Fitting a nanobody to a helical face of an ArsC family protein

A helical surface that mixes alanine, leucine and methionine with charged residues poses a chemical problem: a binder must cover the nonpolar groups without leaving polar ones cut off from both water and a partner. Here the surface belonged to a bacterial ArsC family transcriptional regulator, and the binder was a nanobody. All structures and outcomes below were computed, and none was measured.

Target sequence: MKLYQYPKCSTCRNAVKFLRAHTVEFQSIDITLQPPTVDELRTMLAAYGGEIGRLFNRSGVRYRELKLKDSLPTMSEAEALALLASDGKLIKRPFLVGTTGPSLVGFKADEWQAVV

Starting nanobody, numbered sequentially along its chain: QVQLVESGGGMVQPGGSLRLSCAASGFTGTVAAMSWVRRAPGKGPEWVSYIFRSGGLTLYADSVKGRFTISRDNAKNTLYLQMNSLKPEDTALYYCARFYFSEGEIRIYWGQGTQVTVSS

Predicted complex (target, then binder):
């Protein structure tokens, strides 16, 4: 499994603790240095039923700076994916790319039981 | 072959203006978005502006809002960045990026960059 996360994010630290407590092997990647690939973003989008807004870090500074609350509803899926691929600060984290289990974005312990 | 060539950089005093251009050639498909990205010395990339096909939507980073204007000329297949009220903090290598969409795939094409230096 790959875990795209940000070390200074408390939710990300909770996800890492959860995975390690369950002896789950994963590659940790700093999402701000190496964002998920377009293919990984598309796979995650499909896992969330095409709800592109679920993939955005809506509480983030970069999201507010670009005023995406107002702009995102007017963007096509291709345009929104292009924006996510451009800047990892825009992507909701932790971002877990599953191999044999589900792909998940945002840490919730009850949801993440499915990967352990 | 797809190429993106930036031009219009140079040295300018604070408060000055420059207009960057990004000429595209070899494109035959649909562009989802175009952007200007800068790298200041010792810094990571900063995506300063986007222009999208849908409705002519443009987005700006707060650091350039009100001073920079992104635009395009589809007949010339060229992207522009008008930079006004330039500051030393705007010193960077400026790249254009083009997001090409085809059959559910998105590819990002980059130019080689043009240097902008703002100093007294």
């Amino acid at each position: 499994m790959k875990l795209y996360q940000y070390p200074k994010c408390s939710t990300c630290r909770n996800a890492v603790k959860f995975l390690r407590a369950h002896t789950v092997e994963f590659q940790s990647i700093d999402i701000t240095l190496q964002p998920p690939t377009v293919d990984e973003l598309r796979t995650m989008l499909a896992a969330y039923g095409g709800e592109i807004g679920r993939l955005f870090n809506r509480s983030g500074v970069r999201y507010r700076e670009l005023k995406l609350k107002d702009s995102l509803p007017t963007m096509s899926e291709a345009e929104a994916l292009a924006l996510l691929a451009s800047d990892g600060k825009l992507i909701k984290r932790p971002f877990l790319v599953g191999t044999t289990g589900p792909s998940l974005v945002g840490f919730k312990a009850d949801e993440w039981q499915a990967v352990v | 072959q797809v190429q993106l060539v930036e031009s219009g950089g140079g040295m300018v005093q604070p408060g000055g203006s420059l207009r960057l251009s990004c000429a595209a050639s070899g494109f035959t498909g649909t562009v989802a978005a175009m952007s200007w990205v800068r790298r200041a010395p010792g810094k990571g990339p900063e995506w300063v502006s986007y222009i999208f096909r849908s409705g002519g939507l443009t987005l700006y980073a707060d650091s350039v809002k009100g001073r920079f204007t992104i635009s395009r000329d589809n007949a010339k297949n060229t992207l522009y960045l008008q930079m006004n009220s330039l500051k030393p903090e705007d010193t960077a290598l400026y790249y254009c990026a083009r997001f090409y969409f085809s059959e559910g795939e998105i590819r990002i094409y980059w130019g080689q960059g043009t240097q902008v230096t703002v100093s007294s």

Each candidate made one change to the best nanobody so far, called the reference.

The first candidate put F to D at position 99, in CDR3, and predicted binding fell sharply. F99 had rested against the target's A82 and S86, while the variant could not be placed reliably. A carboxylate is probably costly to bury on this uncharged patch.

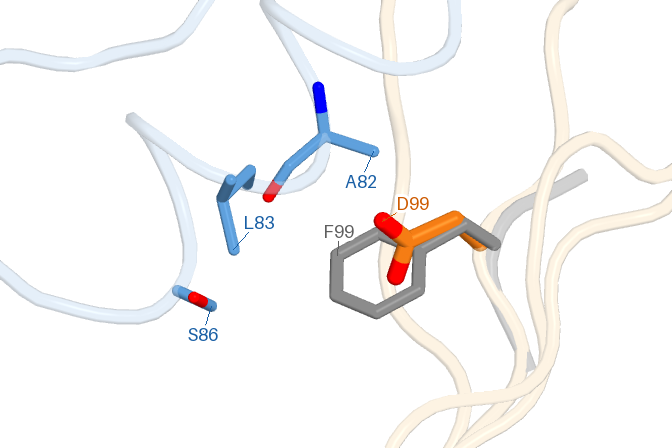
F to D at position 99, laid onto the reference pose, with the old side chain gray, the new one orange and target A82, L83 and S86 blue. In every panel, a dashed line is a polar contact in that particular model; the text goes by what most predictions agree on, which may be fewer bonds.

With F to Y at position 52, in CDR2, the modelled interaction was strongly disfavoured. F52 had lain against target M75 and E79, and no dependable pose emerged with tyrosine. The added hydroxyl may have lacked room or a partner.

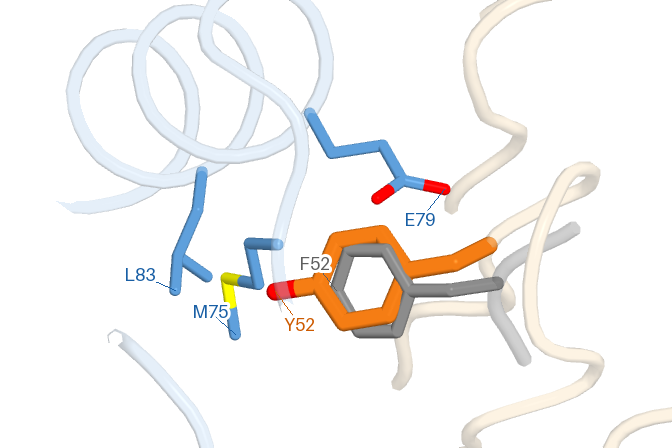
F to Y at position 52, with target M75, E79 and L83.

Following Y to M at position 50, in CDR2, the complex was predicted to be less stable. Y50 had covered target L83 and S86 and hydrogen-bonded to that serine. The variant's placement was uncertain, but methionine offers neither the ring nor the hydroxyl.

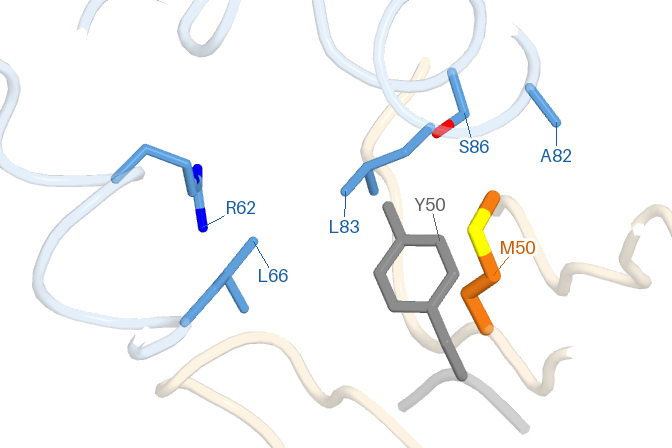
Y to M at position 50, with target A82, L83 and S86.

L to I at position 59, in CDR2, left predicted binding about level, and the change was not kept. The side chain traded target L83 for L66. Binder D62 swapped a repulsion with target E65 for a salt bridge to K67, but binder E46 approached that same glutamate, and binder F101 left target A78. These gains and losses may have cancelled.

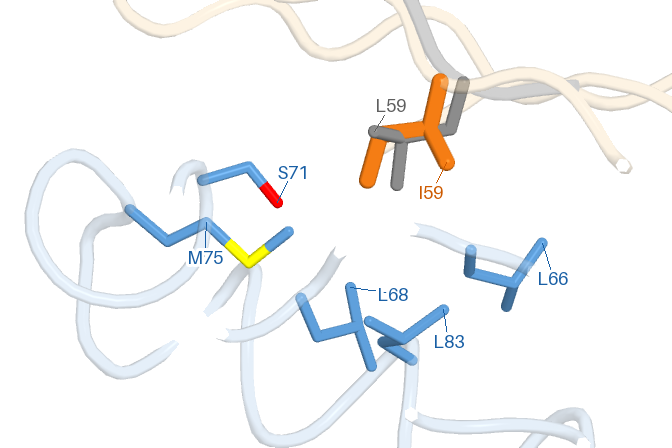
L to I at position 59, with target L66 and L83.

Under F to Y at position 99, the computed interaction was disfavoured. Phenylalanine's fit on target A82 and S86 gave way to an uncertain pose. Even with the ring retained, a polar tip seemed unwelcome.

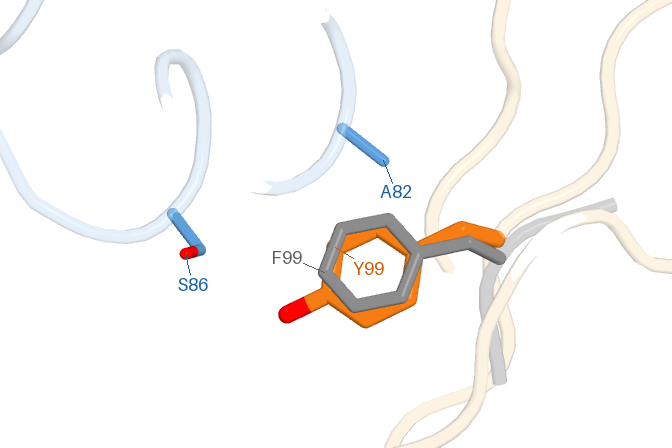
F to Y at position 99, with target A82 and S86.

After F to W at position 52, the modelled complex was far less stable. No trustworthy arrangement replaced the contacts with target M75 and E79. Since tyrosine had also fared badly, this space may fit nothing larger than phenylalanine.

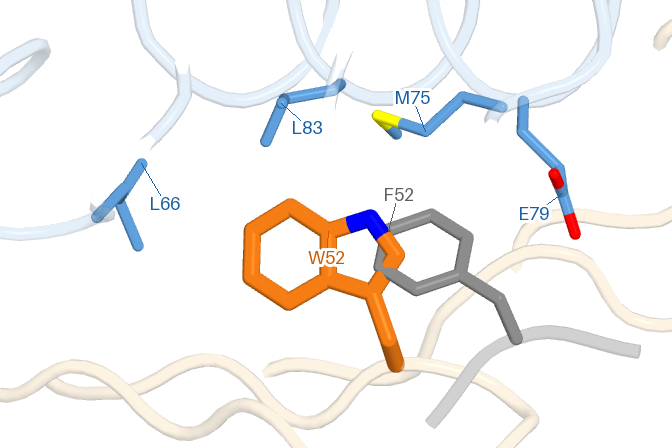
F to W at position 52, with target M75, E79 and L83.

L to H at position 57, in CDR2, lowered predicted binding. Leucine had leaned on target S71 and M75, whereas the histidine variant had no clear placement. A polar imidazole is plausibly a poorer neighbour for methionine.

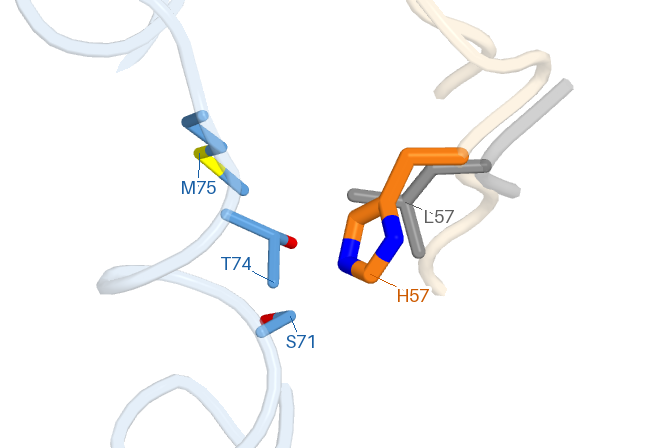
L to H at position 57, with target S71, T74 and M75.

With F to N at position 99, the interaction was predicted to be heavily disfavoured. The ring that had covered target A82 and S86 was gone, and the pose was unresolved. Asparagine is neutral, so charge alone probably did not explain the aspartate result: both residues are small and polar.

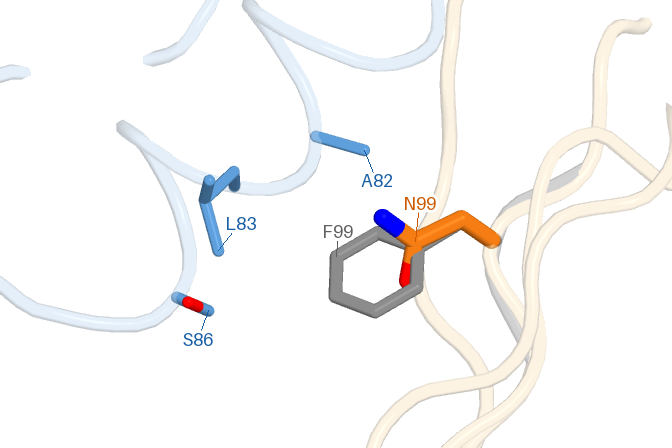
F to N at position 99, laid onto the reference pose, with target A82, L83 and S86.

Following A to L at position 32, in CDR1, the computed complex was far more stable, and this candidate became the reference. Both side chains touched target A78. With the partner unchanged, the likely gain was that leucine buried the same nonpolar spot more fully.

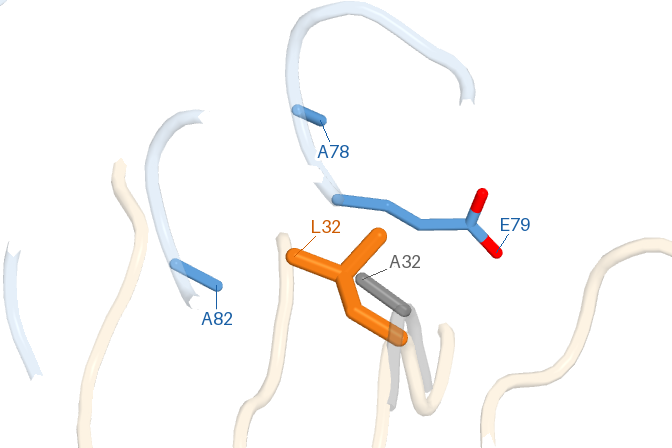
A to L at position 32, with target A78, E79 and A82.

I to R at position 108, in CDR3, sent predicted binding far down. I108 had made no consistent contact with the target, and the variant could not be positioned with confidence. The contacts do not explain this loss.

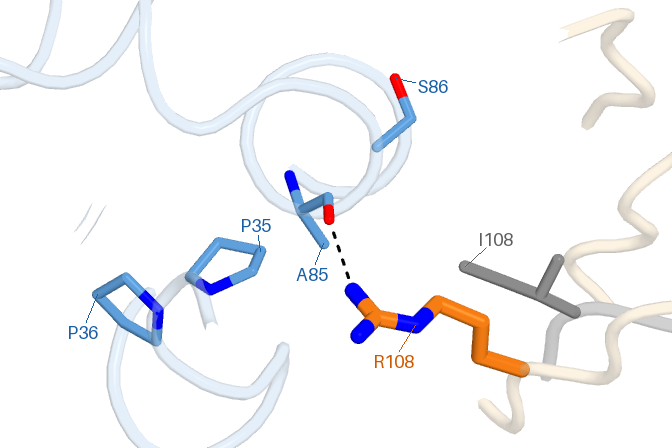
I to R at position 108, with target P35, P36, A85 and S86.

Under A to L at position 33, in CDR1, the modelled interaction was favoured, and the change joined L32 in the reference. Alanine had no lasting contact, while leucine reached target A82 and L83. This added nonpolar packing apparently outweighed the loss of a contact between binder I106 and target A82.

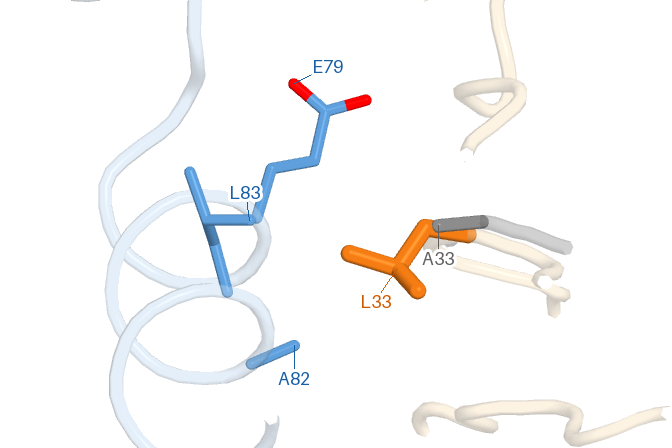
A to L at position 33, with target E79, A82 and L83.

After F to E at position 101, in CDR3, the predicted complex was more stable, and this change too was carried forward. In the reference, F101 had only grazed target R42, whereas glutamate formed a salt bridge with it. An underused ring had given way to a complementary charge, which probably explains the gain.

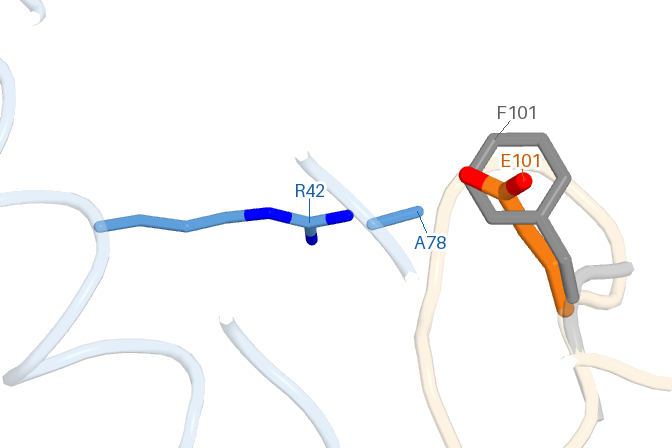
F to E at position 101, with target R42 and A78.

Y to S at position 50 cut predicted binding steeply. Serine scarcely reached target L83 and S86, and tyrosine's hydrogen bond disappeared. Binder W47 lost its hydrogen bonds to target R62 and S86, settling instead against R62, L66 and D87, and binder R53 lost its backbone bond to target E79. The long aromatic side chain seemed to brace its neighbours as well.

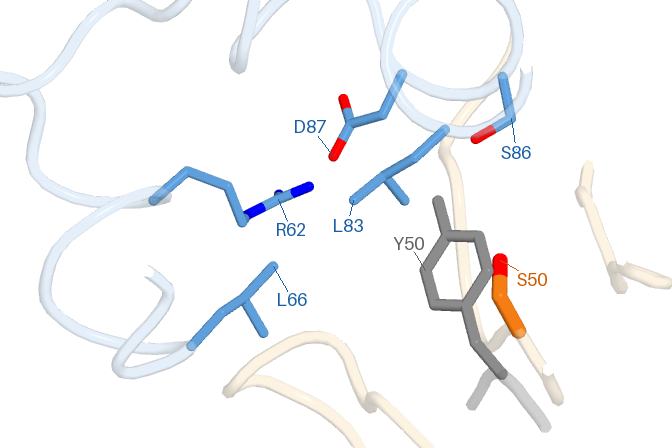
Y to S at position 50, with target R62, L66, L83, S86 and D87.

When F to Y at position 99 was tried on the updated reference, the modelled interaction was disfavoured. F99 by then touched target A82, A85 and S86, and tyrosine kept all but A85. Accommodating the hydroxyl may have displaced the ring.

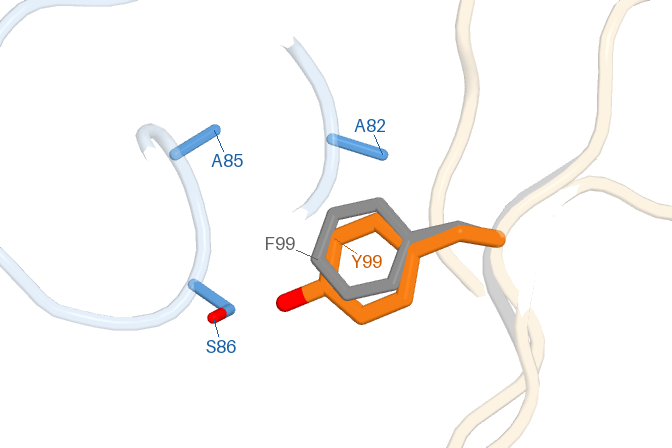
F to Y at position 99, with target A82, A85 and S86.

Following F to L at position 99, the computed complex was less stable. Leucine held on to target A82 but lost A85 and S86. Nonpolar character alone seemed insufficient, as a broad ring spans more of the helix.

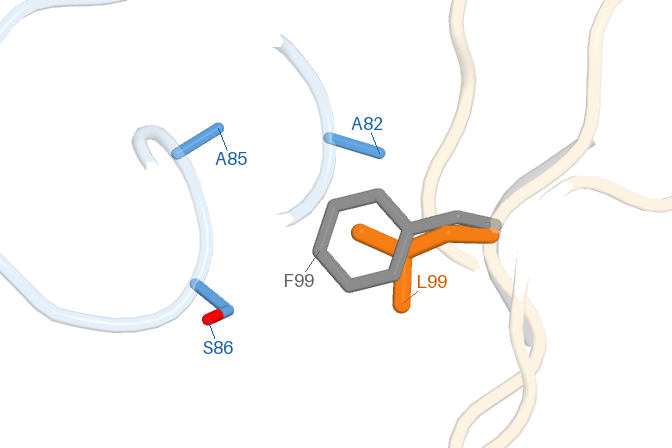
F to L at position 99, with target A82, A85 and S86.

L to I at position 59, repeated on this reference, reduced predicted binding. Leucine had only brushed target L66, L68, S71 and M75. Isoleucine packed against L66, but binder K65 lost its hydrogen bond to the backbone of target E65, a possible cause of the drop. The same change had been neutral earlier, so its effect depended on the surrounding design.

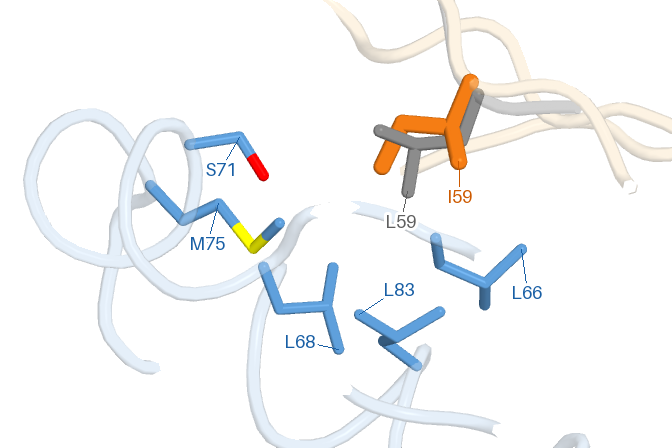
L to I at position 59, with target L66, L68, S71 and M75.

With L to N at position 32, the predicted interaction was strongly disfavoured. Leucine had been pressing on target A78 and E79, which asparagine hardly met, and binder I106 also came away from target R42. The two side chains are similar in size, which suggests that the bulk here needed to be nonpolar.

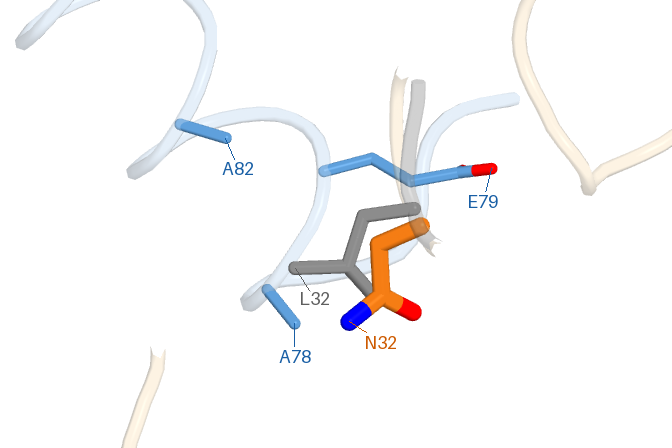
L to N at position 32, with target A78, E79 and A82.

After S to D at position 54, in CDR2, the modelled complex was about equally stable, and the reference stood. Serine had hydrogen-bonded to target E79 through both backbone and side chain, while aspartate made no persistent contact. The contacts do not explain why this cost so little.

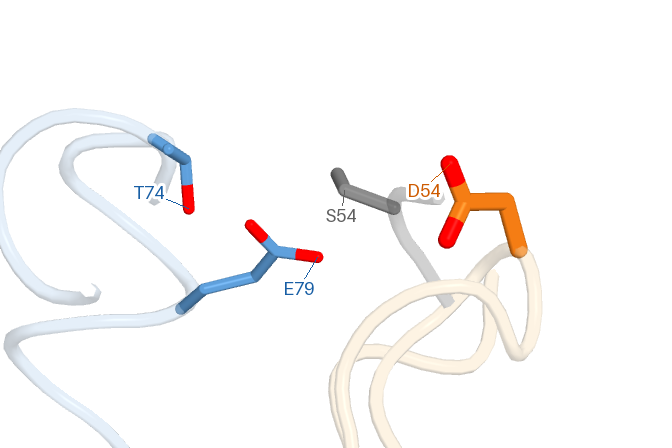
S to D at position 54, with target T74 and E79.

The best design overall combined A to L at position 32, A to L at position 33 and F to E at position 101. It was predicted to bind far better than the start, with a confidently modelled interface.

Final sequence: QVQLVESGGGMVQPGGSLRLSCAASGFTGTVLLMSWVRRAPGKGPEWVSYIFRSGGLTLYADSVKGRFTISRDNAKNTLYLQMNSLKPEDTALYYCARFYESEGEIRIYWGQGTQVTVSS

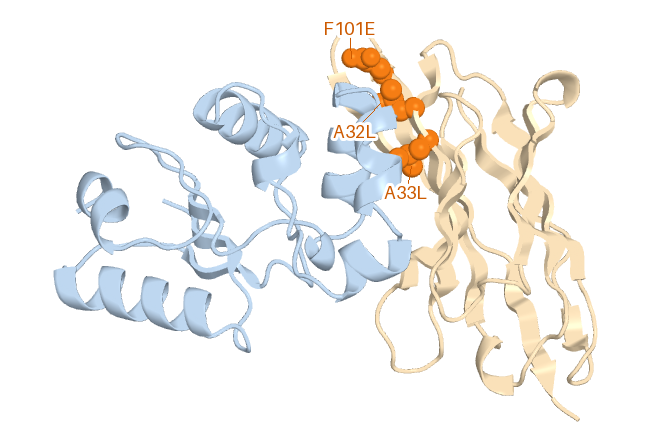
The whole final complex, with the target pale blue, the binder pale orange and the side chains that differ from the start as orange spheres.

For this target, the predictions favoured close nonpolar cover of the helix running from A78 to S86. On the binder, that meant leucines at 32 and 33, phenylalanines at 52 and 99, and a tyrosine at 50 able both to pack and to hydrogen-bond. Leucine at 57 covered nearby target M75, and glutamate at 101 paired with target R42. Binder W47 and I106 also carried contacts, though neither was varied.

The predictions went against the polar replacements at binder positions 32, 57 and 99, larger rings at 52, loss of the ring at 50 or 99, and arginine at 108. Isoleucine at 59 was neutral at best, while position 54 tolerated aspartate. Added charge was favoured only where it met an opposite charge on the target.